The target is a helix-turn-helix transcriptional regulator from Pseudomonas.

Target sequence: VFAALDEHPDALRRDDALYGLVATLAEVCQPWPSRGRVDFGAALRAREYLEDNLDQAVTLDDLARCAGRDRWSLSRDFRAYFGTSPHRYQTLRRLDRVRLQVRLGVGLVQAAVEAGFYDQSHMTRHFRQAFGIAPARWFTGLAAAPGSPGLGGGSRPER

Starting binder sequence: SEKIMKELREFDEKARKLKKEYEKAYAAGASSSELEKIVRETLKVSQDTYKRIVKEFPKEAKTDPRIKDALRLIKNIIEESKDLLQ

The predicted pose of the binder on its target:
């Protein structure tokens, strides 16, 4: 035990202990191990498959098969290259499509289903998680800004 | 508080044991089914811990940067585990 901490009694020791525990959590919360080196080609092939099947249910096994990897390795390859999981990537891309469709006048219910969400409620939950506000509130702000290119949403129409 | 410390310590112990079991099984060439079992148990422990801390200690979850970091880490493993099981 370090003597320097004795001058700032139990509060400092508790703070150090909690900080240390969080550091050990960072270790245990590391990504699940996968085989071999990261294969960015596999990640890119999986991304292409997701883009071609954006409105379809796509499993990790589907992506693994397409990319020529086991699913544990593919999940790590994809996260390493894109910074997110394949499922979250697909969800974010579906939300981008909803934002574009609503700007073109499609109603929220129809836009959600066409993008591949089960229903509007399912889409709204993910939209709030990703953007911090409900879709109706986000689009109300867009309706007040004529001709806005969608900068408030951070979405890009490009693929 | 000491209740949150207890929750995090118990999570660390359980998750660390499960991660070690996974690493050992993975190195031994375990089946996908066996690996999934360990991932599913880790997911359950992680979700239970996350939910309990957020529900029982909402003030600390919003204001203490160390608790916020812990919750972020736990949420990351929850999300990765879900993806591996889907």
């Amino acid at each position: 035990v370090f003597a320097a901490l004795d001058e700032h009694p139990d509060a400092l020791r508790r703070d150090d202990a909690l900080y240390g525990l969080v550091a050990t959590l960072a270790e245990v919360c590391q990504p699940w191990p996968s085989r071999g080196r990261v294969d960015f080609g596999a990640a890119l092939r999986a991304r292409e498959y997701l883009e071609d099947n954006l409105d379809q249910a796509v499993t990790l096994d589907d992506l693994a098969r397409c990319a020529g990897r086991d699913r544990w390795s593919l999940s790590r390859d994809f996260r390493a290259y894109f910074g997110t999981s394949p499922h979250r990537y697909q969800t974010l891309r579906r939300l981008d499509r909803v934002r574009l469709q609503v700007r073109l006048g499609v109603g929220l219910v129809q836009a959600a289903v066409e993008a591949g969400f089960y229903d509007q409620s399912h889409m709204t939950r993910h939209f709030r998680q990703a953007f911090g506000i409900a879709p109706a509130r986000w689009f109300t702000g867009l309706a007040a800004a004529p001709g806005s290119p969608g900068l408030g949403g951070g979405s890009r129409p490009e693929r | 508080s000491e209740k949150i410390m207890k929750e995090l310590r118990e999570f660390d112990e359980k998750a660390r044991k499960l991660k070690k079991e996974y690493e050992k099984a993975y190195a031994a060439g375990a089946s996908s089914s066996e690996l999934e079992k360990i991932v599913r148990e880790t997911l359950k422990v992680s979700q239970d811990t996350y939910k309990r801390i957020v529900k029982e200690f909402p003030k600390e979850a919003k204001t203490d940067p160390r608790i916020k970091d812990a919750l972020r880490l736990i949420k990351n493993i929850i999300e990765e585990s879900k993806d591996l099981l889907q």

Every structure and outcome here is a prediction from a structural model, plausible but untested by experiment.

The binder's Asp83, on helix 4, hydrogen-bonds to the target's Ser85. Does Asp83Lys make a stronger binder, a weaker one, or no difference? A weaker one, by prediction. The variant has no reliable pose, so its contacts are unknown, but a long, positive side chain may be a poor substitute for the short acid. The starting design remains the incumbent, the best so far.

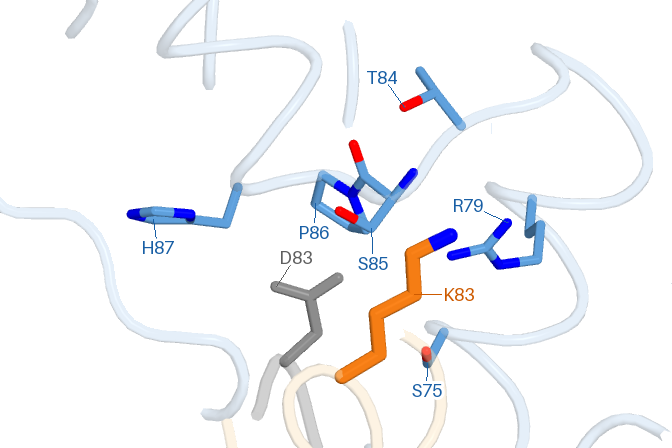
Asp83Lys, overlaid on the earlier pose near the target's Arg79 and Ser85, with the old side chain gray, the new one orange and target residues blue. In every panel, a dashed line is a polar contact in that particular model; the text goes by what most predictions agree on, which may be fewer bonds.

The binder's Tyr26 lies against the target's Pro33, Ser34 and Arg35, bonding to that arginine's backbone, while the binder's Lys75 makes no lasting contact. Are Tyr26Gln and Lys75Thr together favourable or unfavourable? Neither; the pair is predicted to be about neutral, and is set aside. Gln26 touches only the arginine, and Thr75 has no steady partner. A new contact between the binder's Asp69 and the target's Val22 may offset the loss.

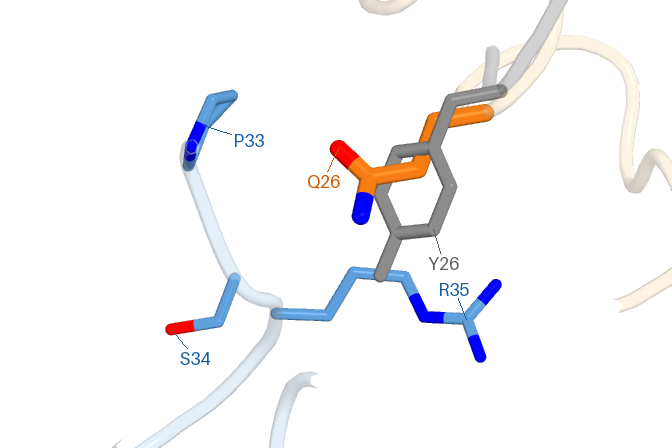
Tyr26Gln beside the target's Pro33, Ser34 and Arg35.

On helix 2, the binder's Ser32 rests on the target's Trp72. How does Ser32Asn alter recognition? Predicted recognition improves, and this variant becomes the incumbent. Asn32 touches the target's Arg71 and Trp72 and hydrogen-bonds to the latter, probably helped by the amide's longer reach. The binder's Tyr26 also gains a bond to the target's Asp70 and contact with its Trp72.

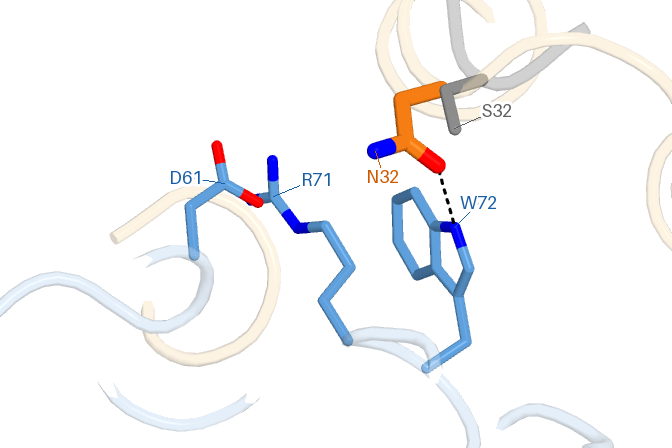
Ser32Asn among the target's Asp61, Arg71 and Trp72.

Asn32Ile replaces that same amide beside the target's Arg71 and Trp72. Is affinity enhanced over the incumbent? No, predicted affinity is greatly diminished. No dependable pose emerges. Isoleucine's branched side chain cannot hydrogen-bond, and likely fits badly where serine and asparagine are accepted.

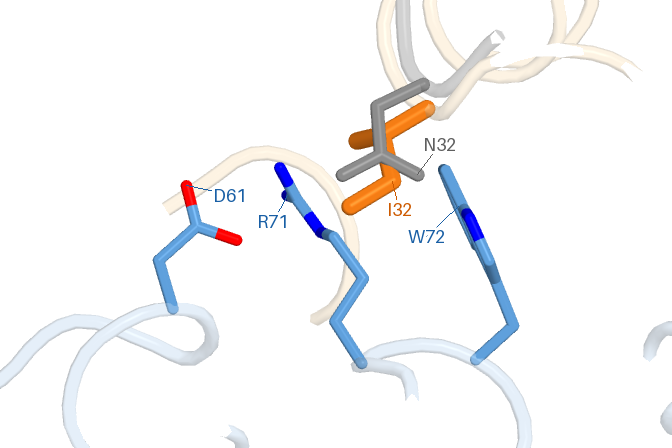
Asn32Ile, overlaid on the earlier pose, with the target's Asp61, Arg71 and Trp72.

On helix 1, the binder's Leu8 nestles against the target's Leu21 and Leu25. Is Leu8Glu predicted to give the better binder? No, a far worse one. The model cannot place it with confidence. Burying a charge among leucines means stripping away its water without supplying a polar partner, which is the likely cost.

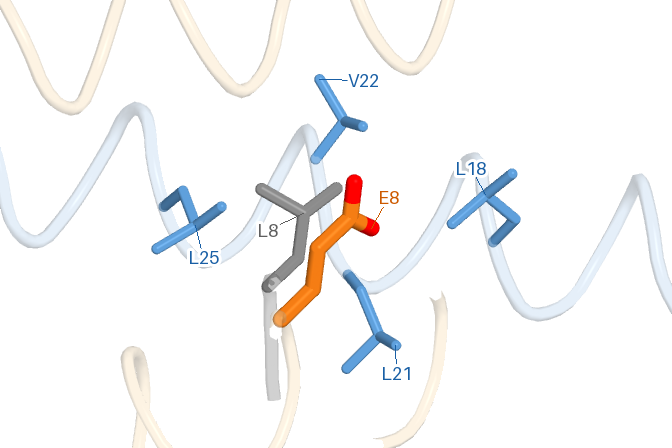
Leu8Glu with the target's Leu18, Leu21, Val22 and Leu25.

The binder's Glu23 leans on the target's Pro33. How would you characterise binding after Glu23Asp? Impaired, the model predicts. Asp23 only grazes the proline, presumably because it is one methylene shorter.

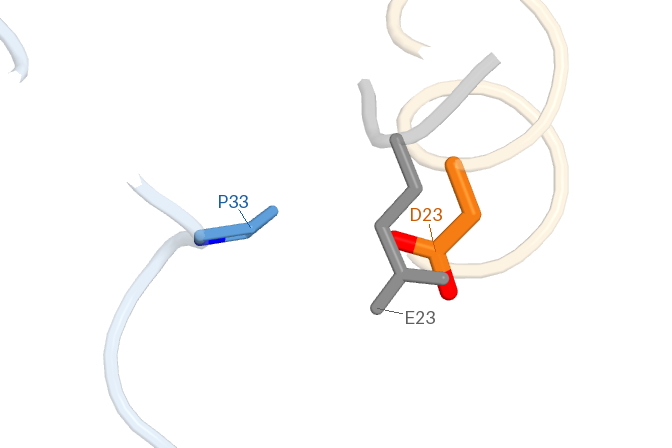
Glu23Asp next to the target's Pro33.

The binder's Tyr26 now touches the target's Ser34, Arg35 and Trp72, with hydrogen bonds to its Arg35, Asp70 and Ser73. Is the Tyr26Phe binder stronger, weaker or unchanged? Weaker, by prediction, and its pose is uncertain. Only the hydroxyl is removed, which suggests that its polar contacts matter in this incumbent.

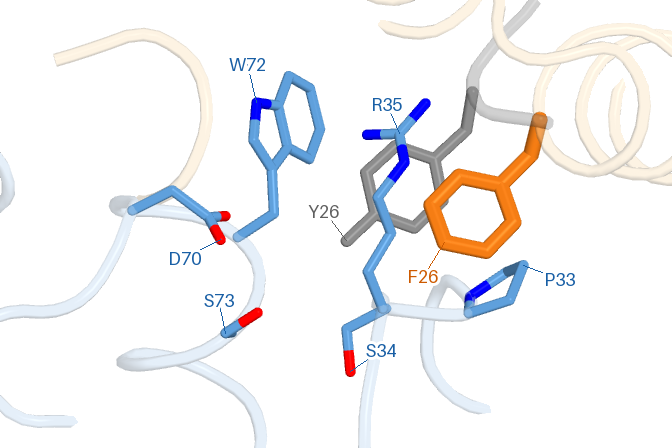
Tyr26Phe with the target's Arg35, Asp70, Trp72 and Ser73.

The binder's Tyr22 sits among the target's Trp32, Pro33 and Trp72. Is the same swap here, Tyr22Phe, favourable or unfavourable? Favourable in the model, so it joins Asn32 in the incumbent. Phe22 keeps the same partners, so its contacts do not explain the gain. Perhaps these nonpolar rings offer a hydroxyl little to bond with.

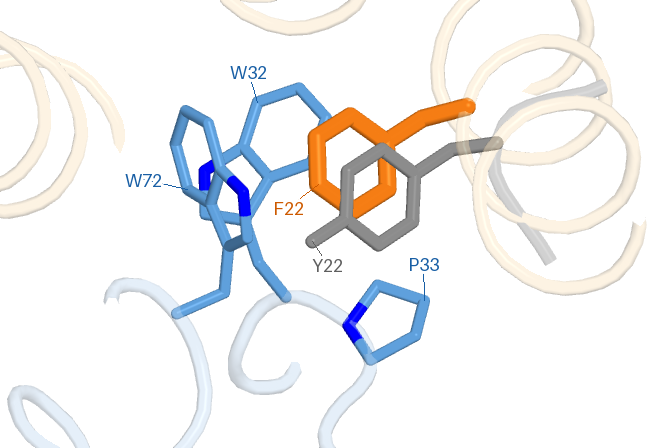
Tyr22Phe among the target's Trp32, Pro33 and Trp72.

The binder's Lys19 hydrogen-bonds to the target's backbone at Val28 and Gln30 and lies along its Trp32. What does Lys19Leu do to recognition? Predicted recognition worsens. Leu19 still meets the tryptophan, but has no amino group to offer the backbone carbonyls, which probably accounts for the loss.

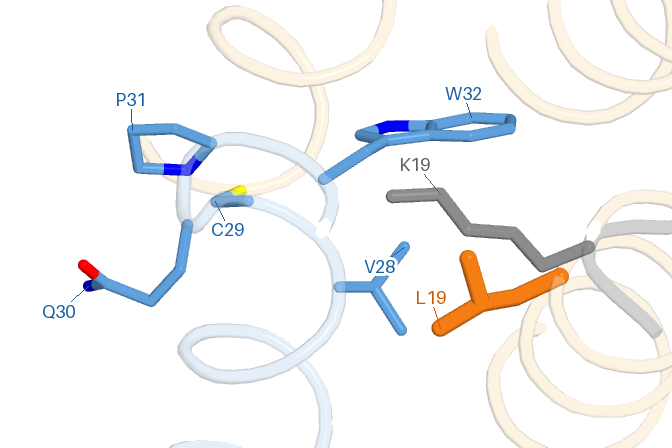
Lys19Leu with the target's Val28, Gln30 and Trp32.

On helix 4, the binder's Arg66 forms a salt bridge with the target's Asp15 and touches its Leu18 and Tyr19. Does Arg66Leu enhance affinity? No, computed affinity is comparable, and the incumbent stays. Leu66 keeps the leucine and tyrosine contacts without the salt bridge, suggesting that this charge pair adds little.

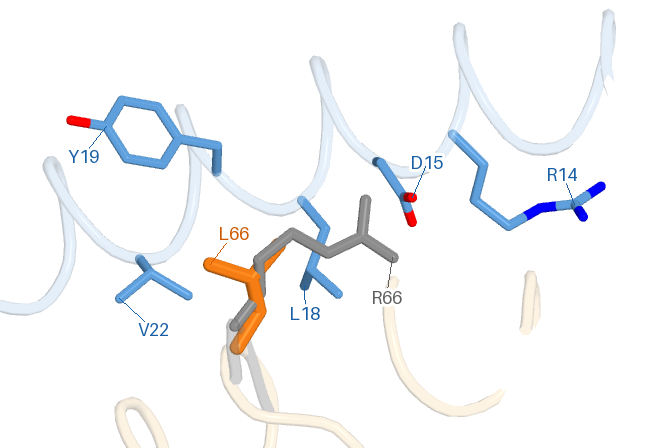
Arg66Leu near the target's Asp15, Leu18 and Tyr19.

The binder's Tyr26 bonds to the target's Arg35, Asp70 and Ser73, while the binder's Leu73 covers the target's Leu25, Ala26 and Cys29. Is Tyr26Gln with Leu73Tyr predicted to bind better? No, worse. Tyr73 adds the target's Val22 to its neighbours, but Gln26 merely rests against the arginine. Tyr26 has more bonds to lose than when glutamine first replaced it, a plausible cause, though neither swap is isolated.

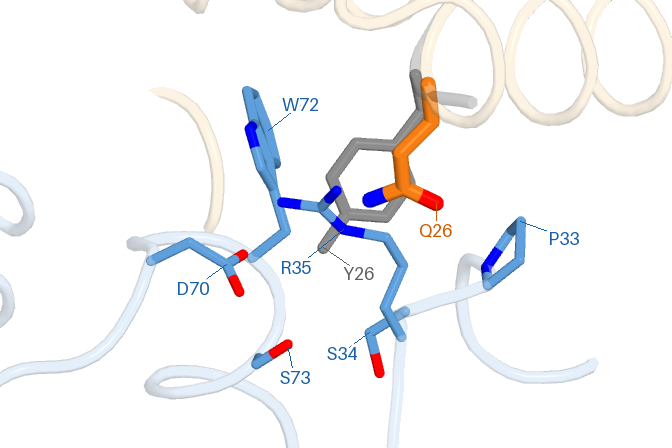
Tyr26Gln with the target's Arg35, Asp70, Trp72 and Ser73.

Tyr26Glu alone replaces that tyrosine, which spans from the target's Pro33 loop to its Asp70 and Ser73. What is the binding outcome? Predicted binding is impaired. Glu26 loses the ring's contacts and sits near the target's Asp70, where the like charges probably repel. The binder's Asn32 also loses a hydrogen bond to the target's Asp61.

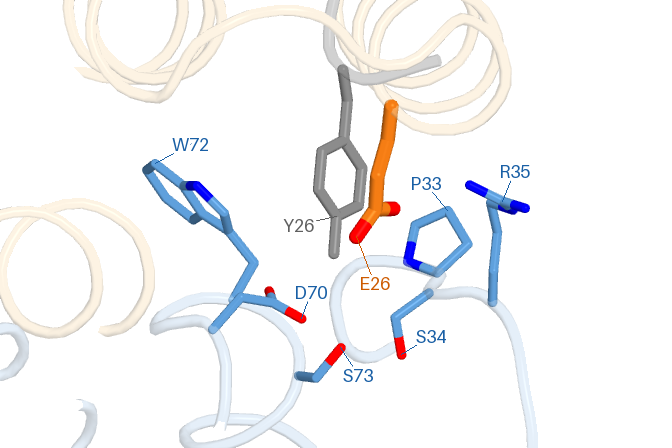
Tyr26Glu with the target's Pro33, Arg35, Asp70 and Ser73.

The binder's Arg66 still pairs with the target's Asp15, and the binder's Ile77 touches the target's Cys29. Where do Arg66Leu and Ile77Glu together belong: stronger, weaker or no change? Stronger, by prediction, and both enter the incumbent. Leu66 lies against the target's Leu18, Tyr19 and Val22, while Glu77 hydrogen-bonds to the target's Trp32. Since Arg66Leu alone is about neutral, the gain likely comes from Glu77 or from the combination.

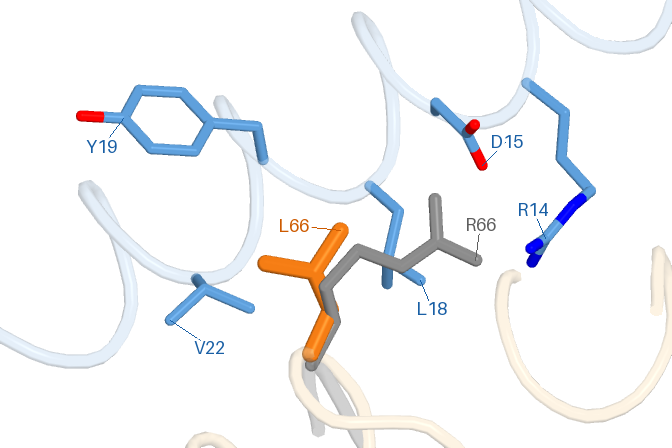
Arg66Leu with the target's Asp15, Leu18, Tyr19 and Val22.

The binder's Lys19 still holds the target's backbone at Val28 and Gln30, alongside its Trp32. Is Lys19Val favourable or unfavourable? Strongly unfavourable, the model predicts. Val19 scarcely reaches the target's Val28 and Trp32. Like leucine, it cannot make the backbone bonds, and being shorter it seems to give up the packing too.

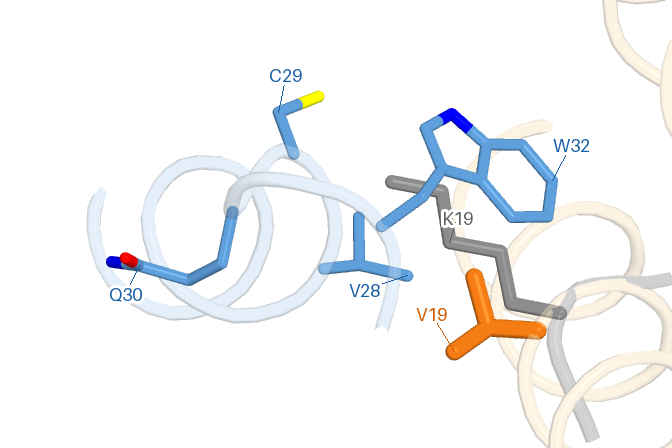
Lys19Val beside the target's Val28, Gln30 and Trp32.

The binder's Glu23 remains against the target's Pro33. How does Glu23Trp change recognition? Modelled recognition worsens. Trp23 touches the same proline and nothing new, so the contacts leave the drop unexplained.

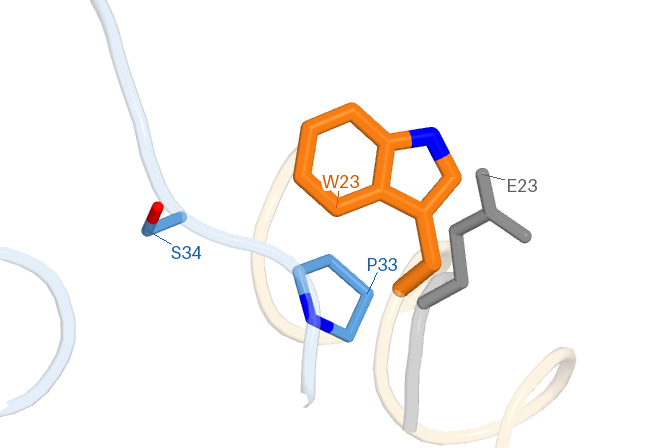
Glu23Trp by the target's Pro33 and Ser34.

The binder's Glu77 hydrogen-bonds to the target's Trp32. Does Glu77Asp raise affinity over the incumbent? No, predicted affinity is comparable, so glutamate stays. Asp77 touches the target's Cys29 instead, while the binder's Ser81 bonds to the tryptophan, possibly compensating for the shorter acid.

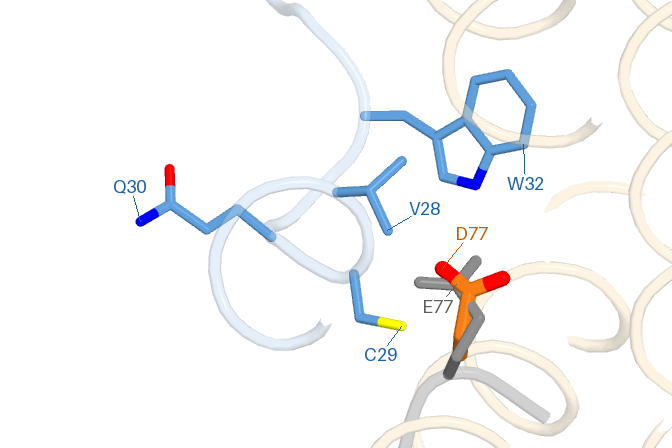
Glu77Asp near the target's Cys29 and Trp32.

On helix 2, the binder's Leu35 presses against the target's Trp72. Is Leu35Arg predicted to give the better binder? No, a worse one. Arg35 of the binder keeps that contact, but its Tyr26 no longer packs against the target's Asp70. A long, charged side chain may disturb the fit around the tryptophan.

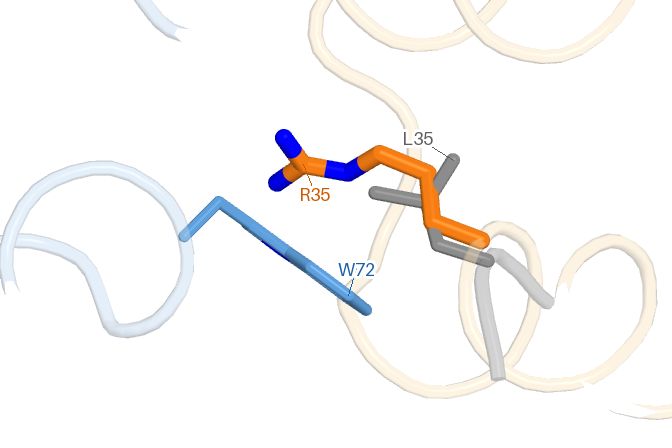
Leu35Arg against the target's Trp72.

The best design overall carries Tyr22Phe, Ser32Asn, Arg66Leu and Ile77Glu. It is predicted to bind far better than the start, with a confidently modelled interface.

Final sequence: SEKIMKELREFDEKARKLKKEFEKAYAAGASNSELEKIVRETLKVSQDTYKRIVKEFPKEAKTDPLIKDALRLIKNEIEESKDLLQ

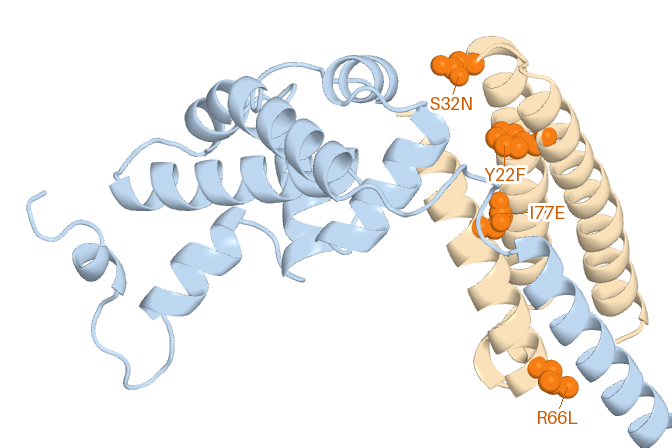
The final complex, with the target pale blue, the binder pale orange and side chains that differ from the start as orange spheres.

So what does this target want? The predictions favour nonpolar side chains on two patches. The binder's Leu8, with Met5, Phe11 and Leu73, covers the target helix bearing Leu18, Leu21 and Leu25. The binder's Phe22 meets the target's Trp32 and Trp72, with the binder's Leu35 also covering the latter.

Around these patches, they favour hydrogen-bonding groups of suitable reach on the binder: lysine at 19 for the target's backbone, tyrosine at 26 for its Asp70 and Ser73, and asparagine at 32 for its Asp61 and Trp72. The binder's Asp83 ends up in salt bridges with the target's Arg79 and Arg88. Binder position 23 does best with glutamate among the residues tried, 77 accepts either acid, and 66 can do without its salt bridge.

The predictions argue against charge at binder positions 8 and 35, aliphatic replacements at 19 and 32, lysine at 83, and an acid or a ring without its hydroxyl at 26.